Scientist: The target is the DUF5659 domain-containing protein from Clostridium: MILKEHISILSKNKITWLRINGIKEVDKKIIHKKDKNFVAYIYTATKELKDVLLEYKYNGNLQDFIRSFKEVNFEMSSYLIDKRERNI

The starting minibinder is: SEEEKLKKYKKAVEKAAKIMRKLLEKKLPPSPYNKKQIEIYTQFFKNQLLNAASGNNEDGGGGAAAMLGMDLDQLAKIAAKLVVKFIKKLQ

In silico complex, binder last:
């Protein structure tokens, strides 16, 4: 009997990357922590999975986009919060 | 209701993602590489906006109600400019 190793991924960005690269989850599980529900995507830990995740890690332009856009989003939302406080 | 605001926000995110895609298709030469890059960055644009409205799985934002106050079309234009900059940096 051959048992296959599985890994759980909660990162929506990693899940999206895997999906775009044609790697499909084999299961989903709900994880309950501190009154919150998270969905873990379960994958078979193949060489292909590991190689694609490594490619994600070293995609510098994508990582720069994620960081830069998060910064812009934070700045805009902070500006809106500041404007509401000044208007009462 | 909170559910109605989230549904409205998700529709606005899809609209903004279409704007971003059209801008990228206009600014980038058509190629298999650029088509793949447009899909990648458009999907990540949507993920970032959806994550900002959710407090469950990643960094919390101000929720759907707060995010509905943002100009998502402007964000799509900014995101498209960033993507063009990063792709041209490789060339």

Colleague: Every structure and binding outcome here is predicted by a model, not measured.

Scientist: What happens with F86K, in the binder's fourth helix?

Colleague: Computed binding is about the same, so the parent sequence stays. F86 lies against target N61, D64 and F65, with a backbone hydrogen bond to N61. Lysine still touches N61 and forms a salt bridge with D64, which may offset the lost aromatic packing.

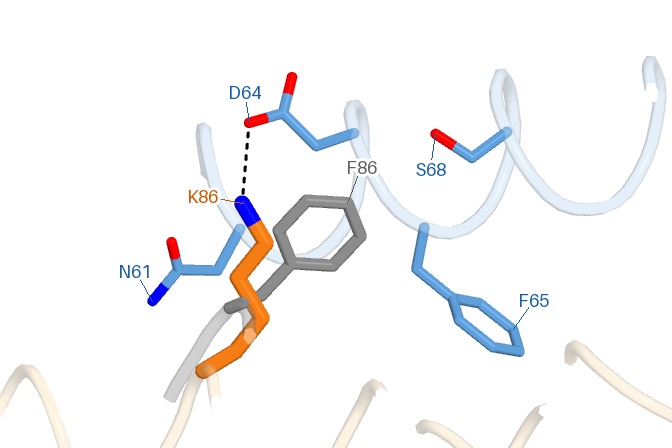
F86K near target N61, D64, F65 and S68, with the old side chain gray, the new one orange and target residues blue. Here and below, any dashes link polar atoms that lie close in one sampled model; the description keeps to bonds found in a majority of the models.

Scientist: And L68I, in a binder loop?

Colleague: The calculation favors it, and it becomes the parent sequence. Leucine has no steady target contact, whereas the backbones of I68 and binder A65 both hydrogen-bond to target R84. Binder Q48 also gains contacts with target I66 and K70. The branched side chain may help indirectly, by shaping the loop.

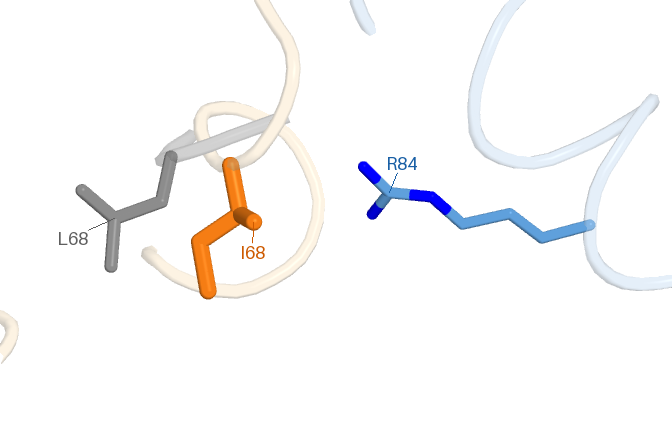
L68I beside target R84.

Scientist: How does Q48E+D71F fare?

Colleague: Computed binding goes down, and neither is kept. In helix 2, Q48 hydrogen-bonds to the backbone of target I66 and K70. Glutamate loses those bonds and makes one to target N13. In a loop, F71 reaches target M76 and L80, where aspartate had no steady contact. This pair alone can't tell us which mutation costs.

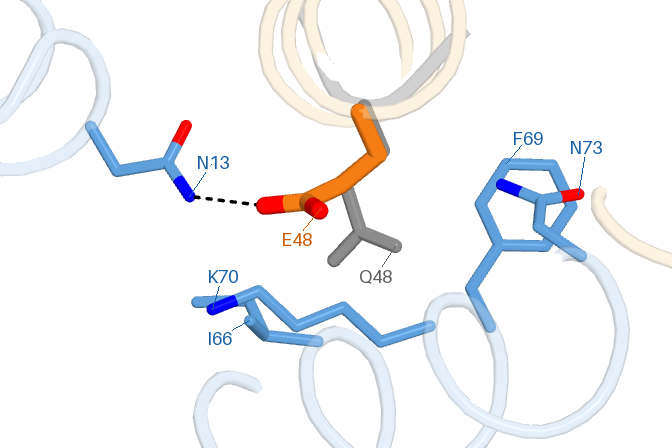
Q48E among target N13, I66, F69, K70 and N73.

Scientist: What about L90S, near the end of helix 4?

Colleague: Computed binding goes up, making this the parent sequence. Leucine only grazes target N61, while serine hydrogen-bonds to it. A small polar group seems to suit that amide, even though binder I68 loses its bond to target R84.

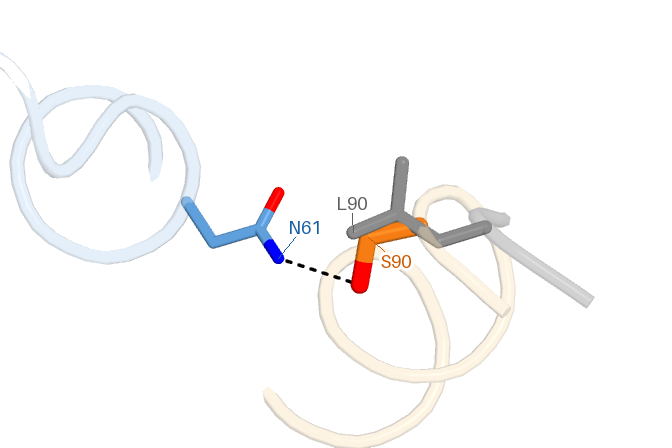
L90S beside target N61.

Scientist: What does Q48E+E58Y do?

Colleague: It is strongly disfavored by the calculation and dropped. Y58, replacing a loop glutamate with no steady contact, packs against target L10 and F38. But E48 again trades the target's I66 backbone for N13, and binder F44 loses target W17. The added aromatic contact isn't enough to carry the pair.

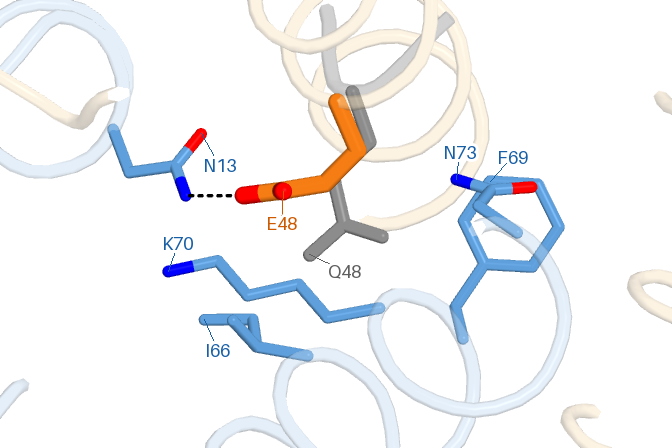
Q48E with target N13, I66, F69, K70 and N73.

Scientist: And D71F alone?

Colleague: Computed binding falls sharply, so the parent sequence stands. The ring again meets target M76 and L80, but the pose shifts: binder Q48 loses target I66, and binder A66 loses target I81. Fitting this bulky group may pull the rest of the interface out of place.

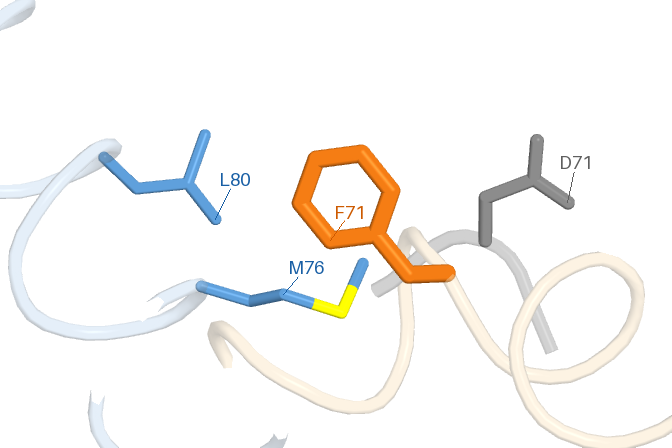
D71F near target M76 and L80.

Scientist: How about F44A+N57Q?

Colleague: The calculation disfavors this candidate, and it is set aside. F44, in helix 2, fills a site formed by target N13, T16, W17, I20, Y56, L62 and I66. Alanine touches only target F65, although binder K36 and E39 gain target I20. Loop position 57 has no steady contact either way. Losing the ring could be costly, but the mutations aren't separated.

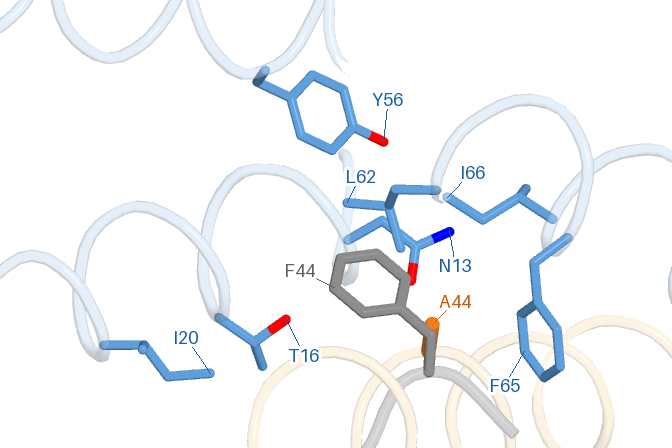
F44A among target N13, T16, I20, Y56, L62, F65 and I66.

Scientist: What does Q48E do by itself?

Colleague: Computed binding drops steeply, and Q48 stays. Glutamine's amide can donate a hydrogen bond to the backbone carbonyl of target I66, which a charged glutamate cannot. E48 turns to target N13, while binder Q43 loses target I20 and binder F44 loses target W17. The disturbance seems to spread along helix 2.

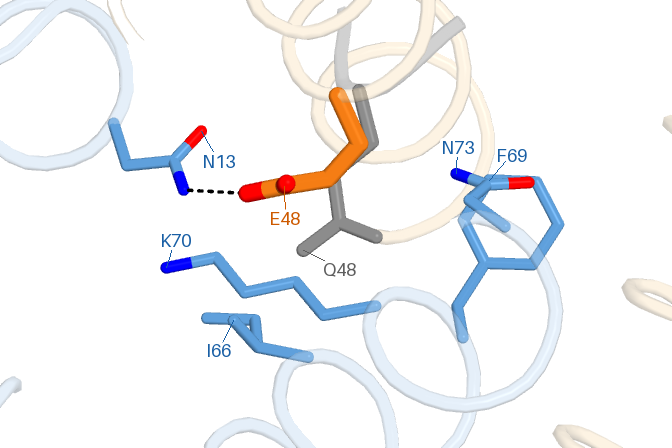
Q48E alone, near target N13, I66, F69, K70 and N73.

Scientist: And D59E, in the loop after helix 2?

Colleague: That is disfavored by the calculation, so aspartate remains. D59 has no steady target contact in this parent sequence, and the longer glutamate merely brushes target K70. The contacts don't explain the decline.

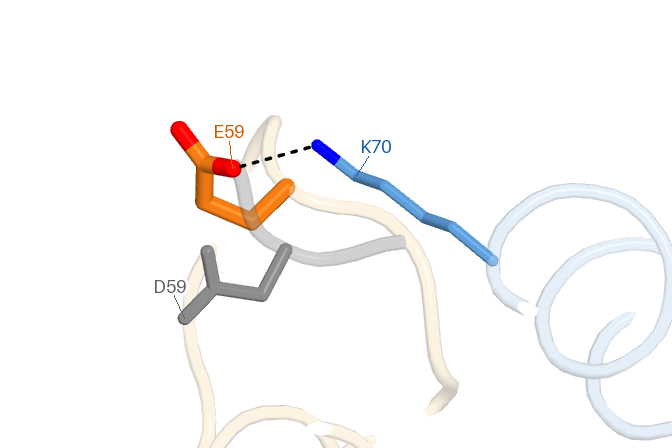
D59E beside target K70.

Scientist: How does Q48E+D71F fare now that the parent sequence carries S90?

Colleague: Computed binding goes far down, and the pair is dropped. E48 again exchanges target I66 for N13, while F71 lies on target M76 and L80. Each mutation is disfavored alone, and neither rescues the other.

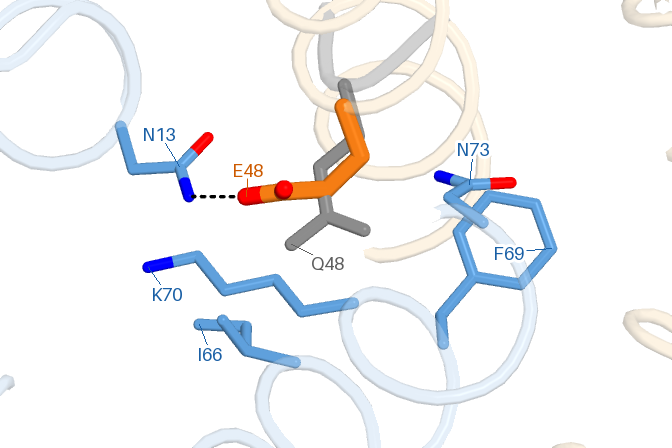
Q48E from the pair, with target N13, I66, F69, K70 and N73.

Scientist: What about F44A+V83A?

Colleague: The calculation favors it, and both enter the parent sequence. A44 again gives up the ring's broad contacts for target F65, which position 83 in helix 4 touches before and after. Binder K36 and E39 gain target I20, K36 bonds to target N21, and binder Q48 loses target I66. Two smaller side chains may let the helices settle differently around F65. Neither is tested alone, but the predictions evidently don't require F44.

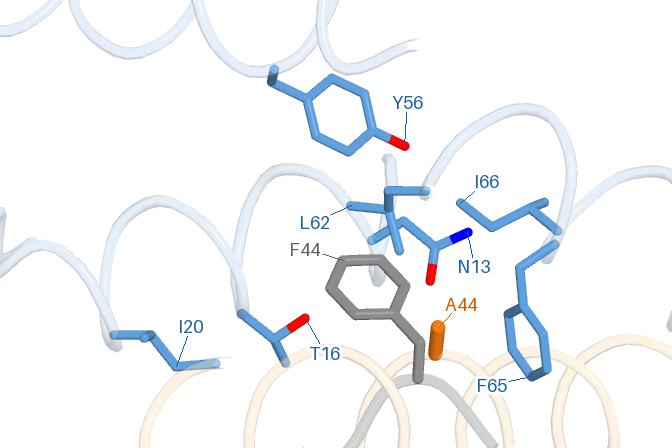
F44A with target N13, T16, I20, Y56, L62, F65 and I66.

Scientist: What happens with Q74W, in helix 4?

Colleague: Computed binding goes down a long way, so it isn't kept. Glutamine lightly touches target M76, but tryptophan finds no steady partner. Binder Q48 and L49 both lose target F69, suggesting that the large ring unsettles the fit.

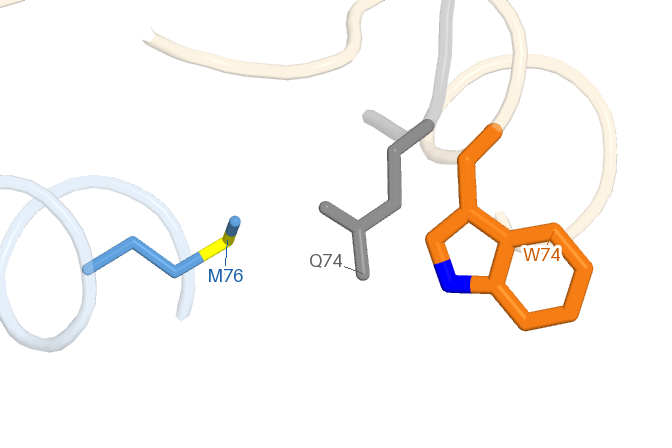
Q74W near target M76.

Scientist: And E39Y+L49N, both in helix 2?

Colleague: The calculation strongly disfavors them, leaving the parent sequence unchanged. Y39 keeps glutamate's contact with target I20 and adds T16. L49 packs against target F69, whereas asparagine only skims F69 and N73. Binder A44 also loses target F65, and binder N47 its bond to target T16. A polar group may suit F69 poorly, though either mutation could be responsible.

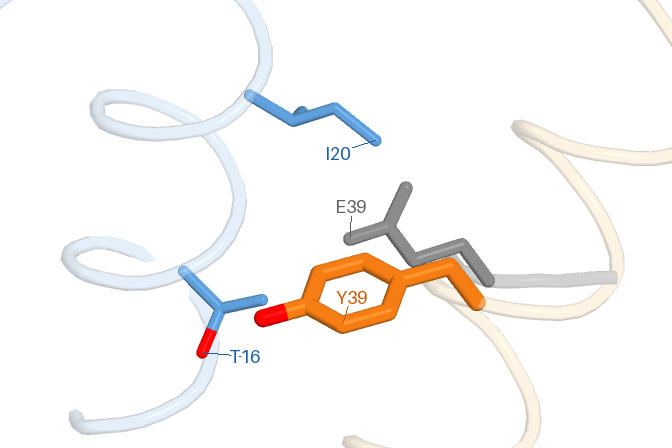
E39Y near target T16 and I20.

Scientist: How does K36N, in the same helix, turn out?

Colleague: There is a large fall in computed binding, and lysine stays. Its long chain rests on target I20 while its amine hydrogen-bonds to target N21. Asparagine loses the bond and hardly reaches I20, probably because it is too short.

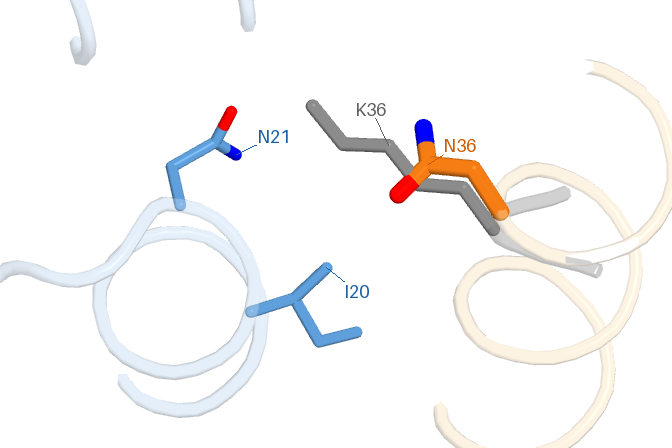
K36N beside target I20 and N21.

Scientist: What about Y41D+A66D?

Colleague: This candidate is heavily disfavored by the calculation and discarded. In the parent sequence, Y41 in helix 2 packs against target L62 and F65 and bonds to the L62 backbone, while A66 in helix 3 touches target I81. The variant has no reliable pose, so its contacts are unknown. Putting charges against those nonpolar surfaces is a plausible cause.

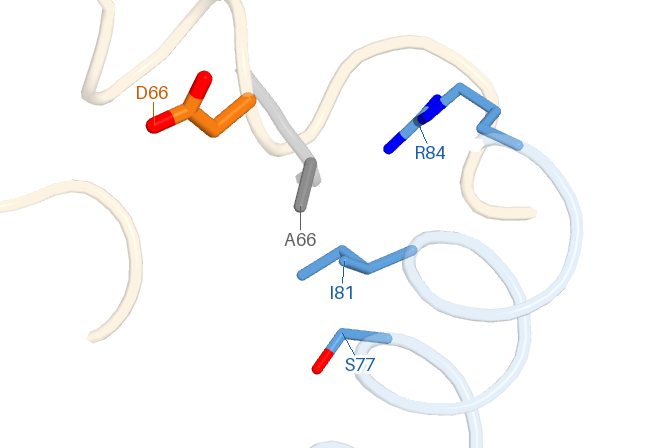
A66D laid onto the earlier design's pose, near target S77, I81 and R84.

Scientist: And A44K+L50H, in helix 2?

Colleague: Computed binding plunges, and neither is carried forward. Beforehand, A44 touches target F65 and L50 lies along target K12. Afterward, the model can't place the binder with confidence. Lysine may bury a charge in a largely hydrophobic site, but histidine's share is unknown.

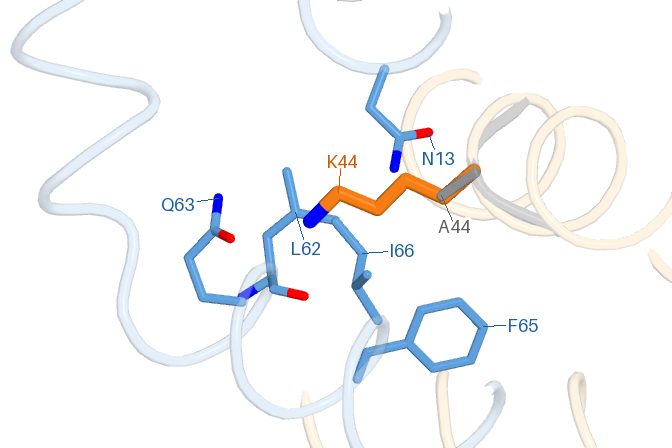
A44K laid onto the earlier design's pose, near target N13, L62, Q63, F65 and I66.

Scientist: What does S54E+E58Y do?

Colleague: Computed binding goes up, and this becomes the parent sequence. Neither original residue has a steady target contact. E54, in helix 2, forms a salt bridge with target K12. Y58 packs against target L10, S11 and F38 and hydrogen-bonds to K33, while binder D59 gains target S11. Both plausibly help by widening the interface, though neither is isolated. The earlier decline with E58Y may reflect its partner, Q48E.

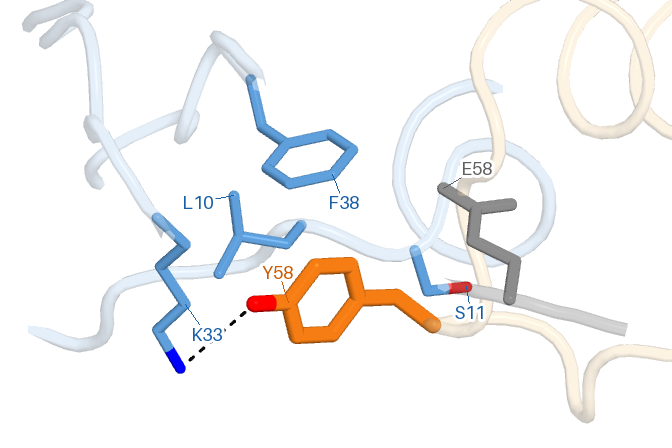
E58Y with target L10, S11, K33 and F38, with the old binder laid onto the new pose.

Scientist: Which design is best overall?

Colleague: That last candidate, carrying F44A+S54E+E58Y+L68I+V83A+L90S. The calculation favors it far above the start, and its predicted interface is confident. Its sequence is: SEEEKLKKYKKAVEKAAKIMRKLLEKKLPPSPYNKKQIEIYTQAFKNQLLNAAEGNNYDGGGGAAAMIGMDLDQLAKIAAKLAVKFIKKSQ

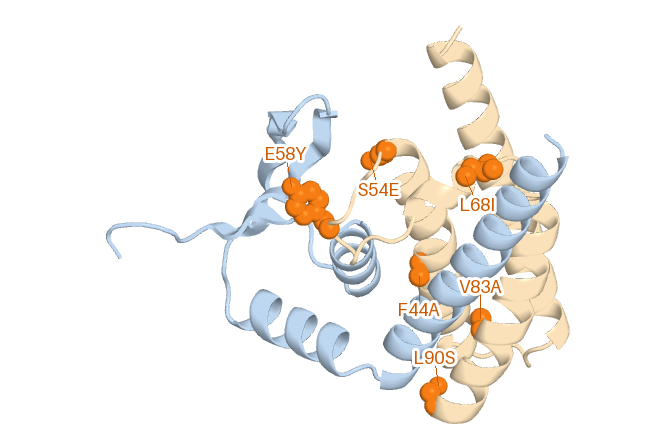
The final complex, with the target pale blue, the binder pale orange and side chains that differ from the start as orange spheres.

Scientist: So what does this target want from a binder?

Colleague: The predictions favor nonpolar cover for target L62, F65, F69 and M76, supplied by binder I40, Y41, F45, L75, I78, A79 and L82. Small residues at binder 44 and 83 are favored as a pair, and 86 tolerates phenylalanine or lysine.

Around that core, they favor a long lysine at binder 36 for target I20 and N21, neutral glutamine at 48 beside target F69 and K70, and small, polar serine at 90 near target N61. In the binder's loops, they prefer isoleucine at 68 and aspartate at 59, which ends up bonded to target S11 and N13. Glutamate at 54 and tyrosine at 58 together extend the interface across target K12, L10, K33 and F38.

They disfavor glutamate at binder 48 or 59, shortening 36 to asparagine, and large rings at 71 or 74. On the weaker evidence of paired mutations, they also argue against charges at 41, 44 or 66 and a polar residue at 49.